Tuning a minibinder against an Anaerovibrio DUF1566 domain-containing protein

The chemical problem at this site is to satisfy exposed strand edges, which offer backbone hydrogen bonds, while fitting side chains to the hydrophobic groove between them and the charges nearby. The target is a DUF1566 domain-containing protein from Anaerovibrio, and the binder is a 78-residue minibinder. All structures and changes in binding here are computed, not measured.

Target sequence: MINLYCNNPTAGKKDGTAISQDNTQTAPLAVTLKLQEQKAVKCAIRTDTGYKTVDGVNISFAYYDGAEYQTTGGNIGNWYVCMDNNYSTAEDALSKGKWGHSADITADVTDTNVILWVKYDATNETTPINDTSTAVCLKTTVEAV

Starting binder: MTITIELGDIIIKLRFEPNGSVELPFEDKNGKRLPEEQRKALRNMLKSLGFDKAYIPLESAPYEDEEEAKKAKKKKKQ

This is the structural model for those sequences.
Amino acid sequence: MINLYCNNPTAGKKDGTAISQDNTQTAPLAVTLKLQEQKAVKCAIRTDTGYKTVDGVNISFAYYDGAEYQTTGGNIGNWYVCMDNNYSTAEDALSKGKWGHSADITADVTDTNVILWVKYDATNETTPINDTSTAVCLKTTVEAV
Amino acid sequence: MTITIELGDIIIKLRFEPNGSVELPFEDKNGKRLPEEQRKALRNMLKSLGFDKAYIPLESAPYEDEEEAKKAKKKKKQ
């Protein structure tokens, strides 16, 4: 299995806290921020021991419309990802990151952390409404090694 | 959940994970790793069926008043 990890994960390690592994959205990665601001969170992706990705990994966002995940809709346009470049803090990542709505990893992802950053942009939001309809979509094939 | 497919002497196991990811041992009935060309063909079939995605849930929680948010999330120091 491949998953996303939070709680200050370390590059090349197996630390961090796994975000919900089911499609129920019962334990999401929560980004709490002030209206009209942006906030980034350090994350990692890795496979379980004994597995690796094949043909790279695409990282994007998806909207759950109540039945299935869609590539458009909801607030997916407010979510961004960038690959790590030794950013020391979330503020460093916010200012220096090459933020986009998707990212690609061409190398195999294995059972140690590959660091990336996820942000939410509330710049144009005026109402404090929580939204749980968005997910990170990891597009890859996972194979036993 | 594991689905087992038997194709003559080849037994293919598909392991479905809760986040939607599908993991393949890519082995025959004797536990021997399938040749690369067969593994590539199986990967391409899974991609065509949409079994190449995992979804990890997010929540955005914007707030208006920083003082109210700080009061609700204030940590007790010891």

The binder's fourth strand, residues 53 to 63, pairs with target strands on both sides. Its third strand pairs near the target's C-terminus, and its first helix faces acidic target residues. Each trial mutates the baseline, meaning the best design so far.

Trial 1. If E17M/K53L/A54G/P62V is introduced, binding is likely to be poorer. Binder V62 gains a backbone hydrogen bond to target I129, and M17 stays against target M1, but L53 shifts from target C137 to K139. Binder G54 keeps its backbone pairing, although glycine's flexibility may destabilize the strand.

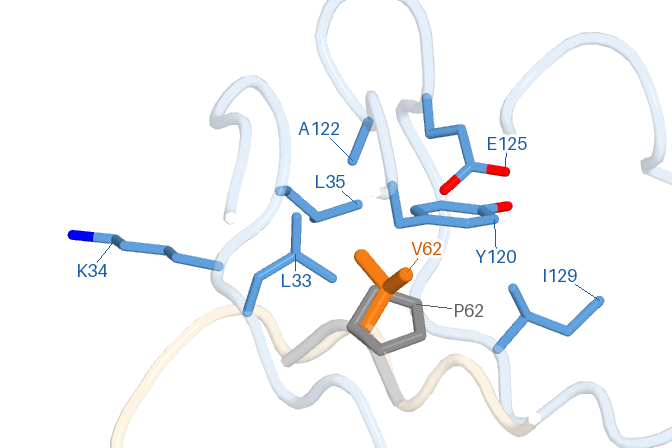
P62V near target L35, Y120 and I129, with the old side chain gray, the new one orange and target residues blue. Dashes in these pictures mark polar contacts in a single prediction; some don't hold up in repeat predictions, and the text doesn't count them.

Trial 2. Owing to D52Y/I56R, the modelled complex weakens. Binder Y52, in a loop, keeps the aspartate's contacts. Binder I56 nestles among target L4, I19 and L138, whereas arginine leaves the latter two and hydrogen-bonds to target I2 and N3. Putting a charge in this greasy spot is the likelier cost.

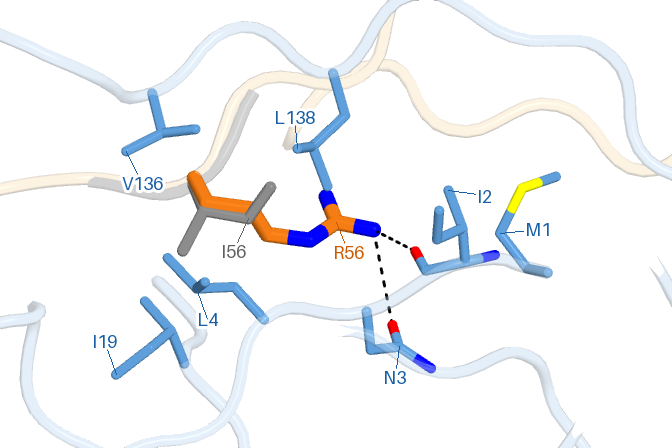
I56R beside target I2, N3, L4, I19 and L138.

Trial 3. The model suggests that R43G/E59S leaves affinity lower than before. The binder's first helix loses R43's salt bridge to target E143 and its contact with target V54, and glycine may also loosen the helix. Binder S59 preserves strand pairing but no longer reaches target N130 or T132. Either mutation could contribute.

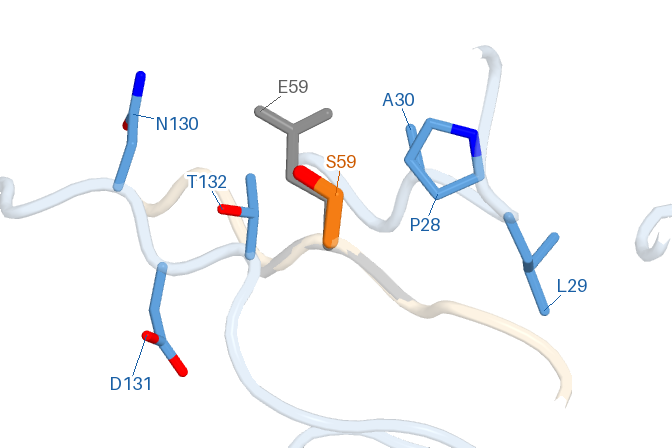
E59S with target P28, A30, N130 and T132.

Trial 4. Here's the deal with R15G/E23S/R33K/L58F: it is predicted to bind about the same. The first three mutations remove, respectively, hydrogen bonds to target Y51 and M1 and a salt bridge to target E143. In the groove, binder F58 retains target L29 and W79 while trading neighbors such as F61 for L4, I19 and V118. Either the polar links matter little or the larger ring compensates.

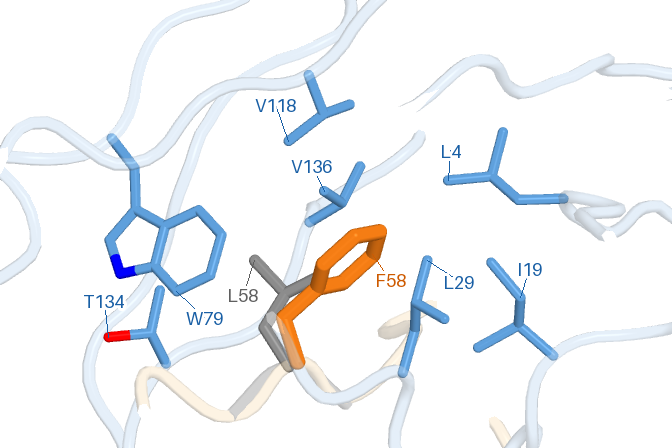
L58F among target L4, I19, L29, W79 and V118.

Trial 5. Against the baseline, A54L/P62K ties on predicted affinity. Binder L54 adds hydrophobic contact with target I2 and L138, and K62 forms a salt bridge with target E125. Elsewhere, hydrogen bonds from binder N19 and E59 disappear, perhaps cancelling the gains.

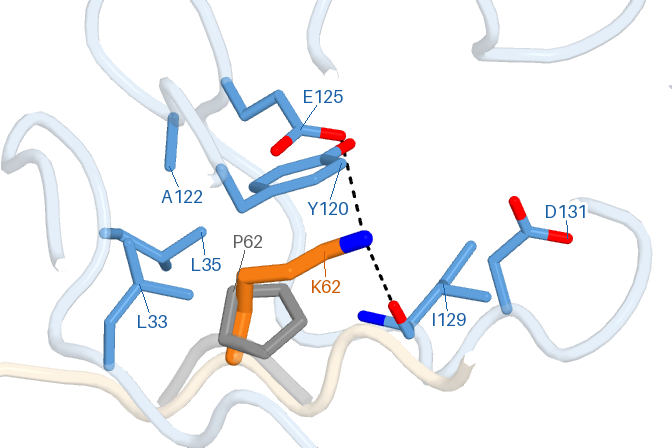
P62K near target L33, L35, Y120 and E125.

Trial 6. Were the binder to take on R43M/A61D, the expected result would be a loss of binding strength. Binder M43 touches target V54 and T141 but cannot form the salt bridge to target E143. Binder D61 keeps alanine's contacts, though aspartate generally suits strands poorly. The missing positive charge, a less stable strand or both may be responsible.

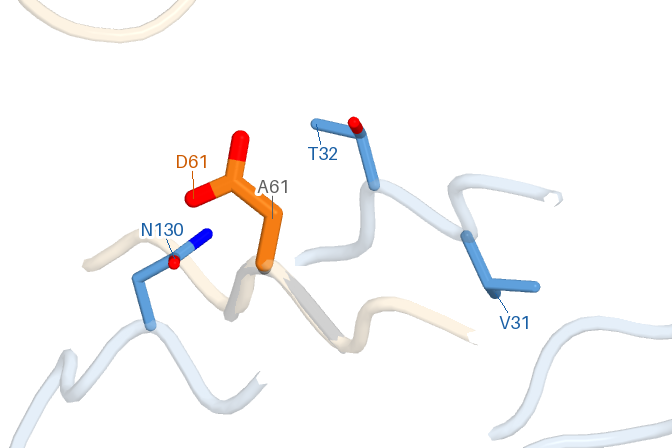
A61D beside target V31, T32 and N130.

Trial 7. If R15H/E23M/L58V/P62S is made, binding is likely to be comparable. Binder positions 15 and 23 lose their hydrogen bonds, and the smaller V58 gives up target F61, A135 and V136 while holding L29 and W79. Binder S62 adds hydrogen bonds to target E125 and I129, which may make up the difference.

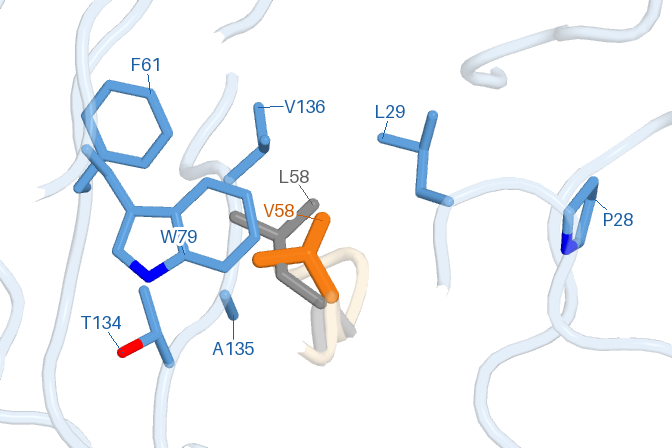
L58V among target L29, F61, W79 and V136.

Trial 8. Owing to R43N/K53F, the complex is predicted to weaken greatly. The variant cannot be placed reliably on the target, so its contacts are unknown. In the baseline, binder R43 pairs with target E143 and binder K53 lies against target C137. A short, neutral asparagine presumably cannot replace that charge pairing.

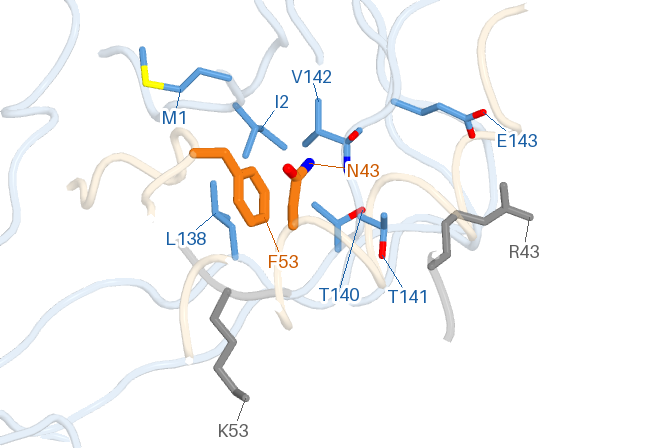
R43N/K53F laid onto the baseline's pose, near target L138, T141 and E143.

Trial 9. The model suggests that E59N/P62V leaves affinity where it was. Binder N59 keeps its strand pairing but drops the hydrogen bond to target N130. Binder V62, which has the backbone NH that proline lacks, bonds to target I129 and reaches target Y120 and A122. These effects may offset each other.

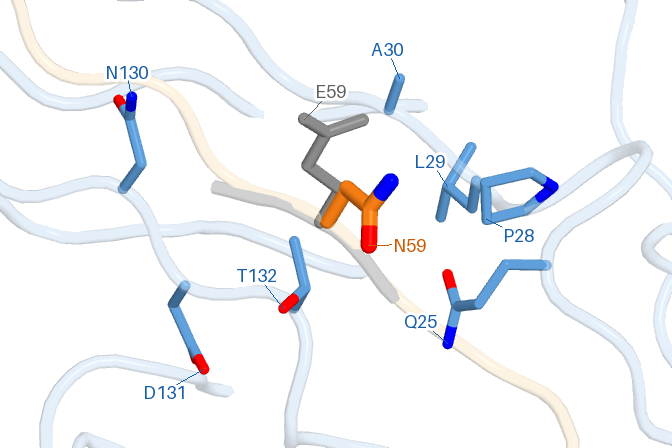
E59N with target P28, A30, N130 and T132.

Trial 10. With E23D/L24M, the deal is that predicted binding is better. Both sit in the binder's third strand. D23 keeps the hydrogen bond to target M1 and sits less close to target D48, possibly easing repulsion, although binder E17 now approaches that charge. M24 keeps its backbone pairing and adds contact with target E143. Neither earns the credit alone, and both carry forward as the new baseline.

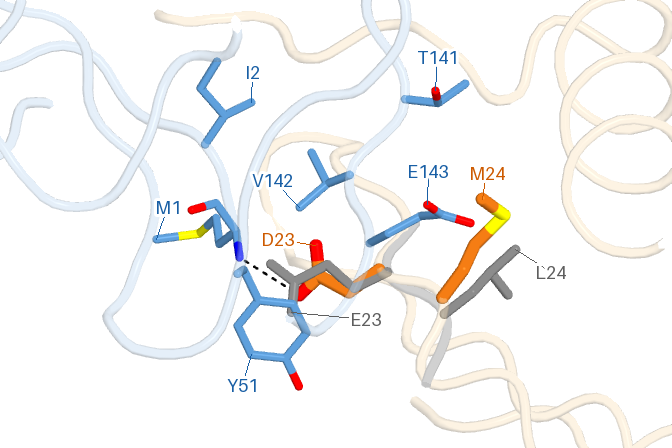
E23D/L24M beside target M1, Y51, V142 and E143.

Trial 11. Against the new baseline, R43F/P57I/E59P/S60K loses heavily on predicted affinity. No trustworthy structure emerges, so any explanation is inference. Binder F43 cannot keep arginine's salt bridges to target D55 and E143, P59 lacks an NH for strand pairing, and K60 would bring a long, charged chain to where serine fits against target W79 and Y120.

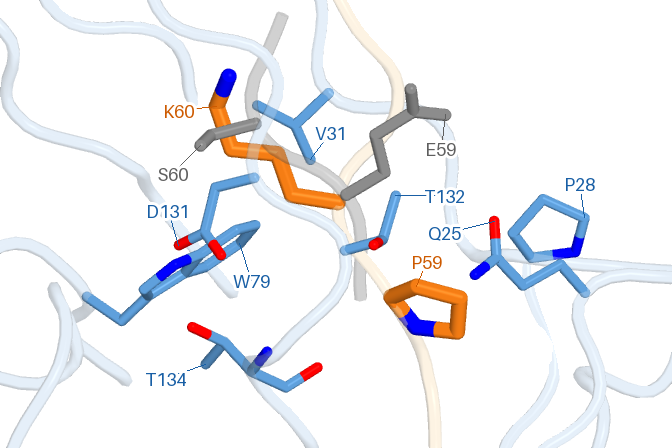
E59P/S60K near target P28, V31, W79 and D131.

Trial 12. Were the binder to adopt V22Q/R43Y, the computed result would be a large loss of binding. Binder position 22, in the third strand, only grazes the target either way. Y43 still contacts target V54 and T141 and even hydrogen-bonds to target E143, but both salt bridges vanish, suggesting that a neutral donor is no substitute for charge. Binder E17 and N19 also lose contact with target M1.

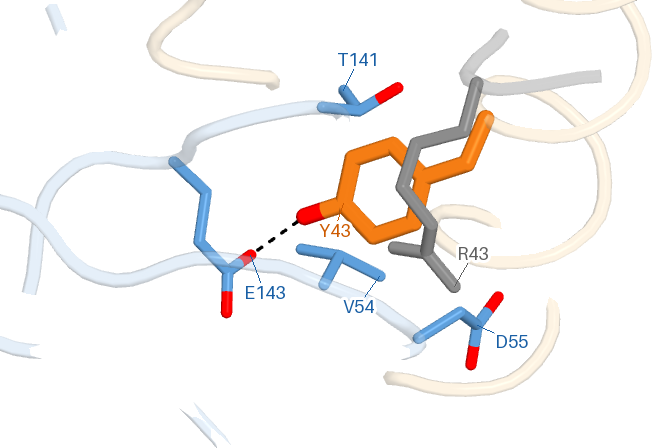
R43Y with target V54, D55, T141 and E143.

Trial 13. If R43A/Y55S/I56T/S60T is introduced, binding is likely to be far poorer. The modelled placement is too uncertain to read contacts from. Plausible costs include losing the binder's charge at 43, the ring at 55 that rests against target A62, Y69 and C137, and some hydrophobic surface at 56.

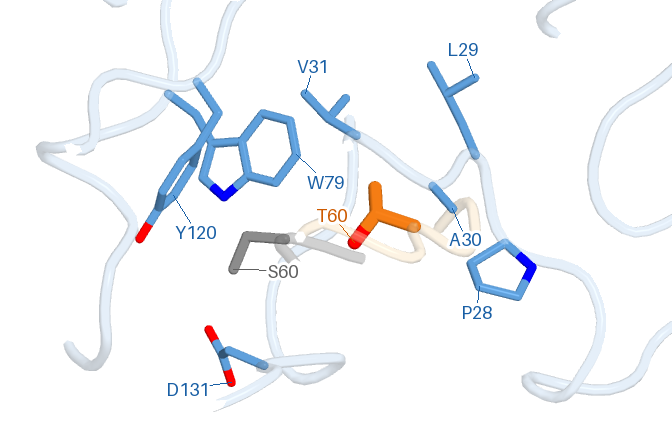
S60T laid onto the baseline's pose, near target W79, Y120 and D131.

Trial 14. Owing to P25L/Y55F/P62V/K73E, the modelled complex strengthens greatly. Binder L25 settles against target A144, which proline only brushes, and F55 keeps tyrosine's neighbors. V62 again adds the backbone bond to target I129 and contacts target Y120 and A122.

In the binder's second helix, K73 has no lasting partner, but E73 meets target T32 and forms a salt bridge with target K39, while binder A69 reaches target L33. Since earlier variants containing P62V bring no predicted gain, recruiting this helix is an attractive explanation, though no trial isolates it. All four mutations join the baseline.

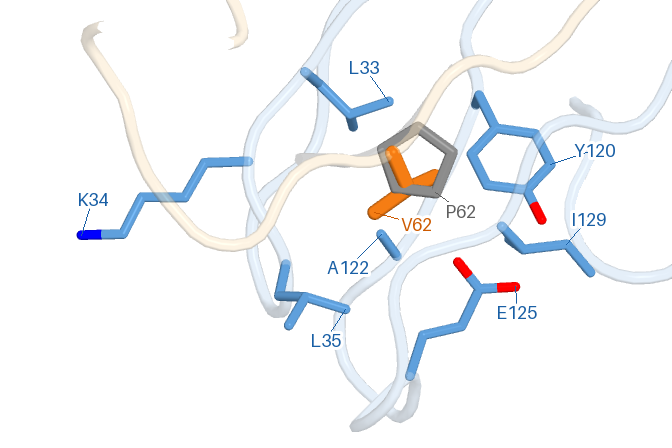
P62V among target L35, Y120, A122 and I129.

Trial 15. The model suggests that E17F/P18I/K47D/D52E leaves affinity lower than the baseline's. Binder F17 and I18 find new contacts around target D22 to Q25, and E52 behaves like the aspartate. In the first helix, D47 exchanges lysine's salt bridge to target D55 for a hydrogen bond to target T141. That charge reversal is a plausible cost, although binder R15 also switches from target D48 to D22.

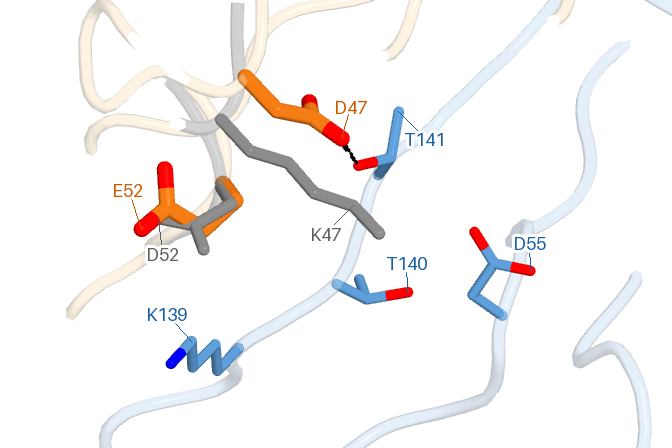
K47D/D52E with target D55, K139, T140 and T141.

Trial 16. Here's the deal with K47F/E59M: it is predicted to bind far worse. Binder F47 loses the salt bridge to target D55 and finds no stable replacement, while M59 keeps its backbone pairing but loses the hydrogen bond to target N130. That bond also disappears in the tie of trial 9, which points suspicion at position 47, even though binder R43 picks up target D55. Binder A69 also leaves target L33.

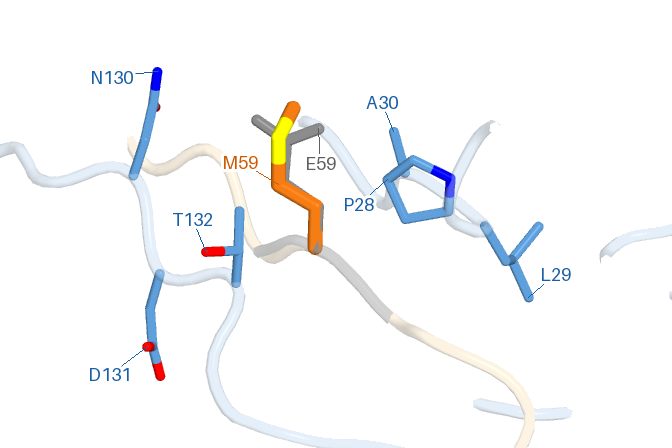
E59M with target P28, A30, N130 and T132.

The best design overall comes from trial 14 and carries E23D/L24M/P25L/Y55F/P62V/K73E. It is predicted to bind far better than the start.

Final binder: MTITIELGDIIIKLRFEPNGSVDMLFEDKNGKRLPEEQRKALRNMLKSLGFDKAFIPLESAVYEDEEEAKKAEKKKKQ

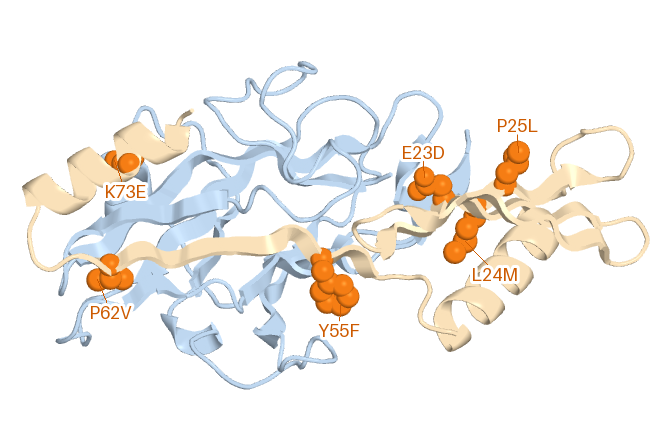
The final complex, with the target pale blue, the binder pale orange and side chains that differ from the start as orange spheres.

The predictions favor a binder that pairs its backbone with the target along residues 52 to 63 and at 24. On that framework, the best design places an aromatic ring at 55, hydrophobic side chains at 56 and 58, and a small serine at 60. Binder positions 58 and 62 tolerate some variety, with valine at 62 supplying both a backbone NH and hydrophobic contact. Aspartate at 23 and hydrophobic residues at 24 and 25 accompany the gains.

Around the strands, the predictions favor complementary charges: binder R43 facing target E143, binder K47 facing target D55, and binder E73 facing target K39. Every variant replacing R43 or K47 fares worse, though always alongside other mutations. The modelling therefore argues against removing those positive charges, against polar residues at 56 and, more tentatively, against introducing glycine, proline or aspartate into the binder's long paired strand.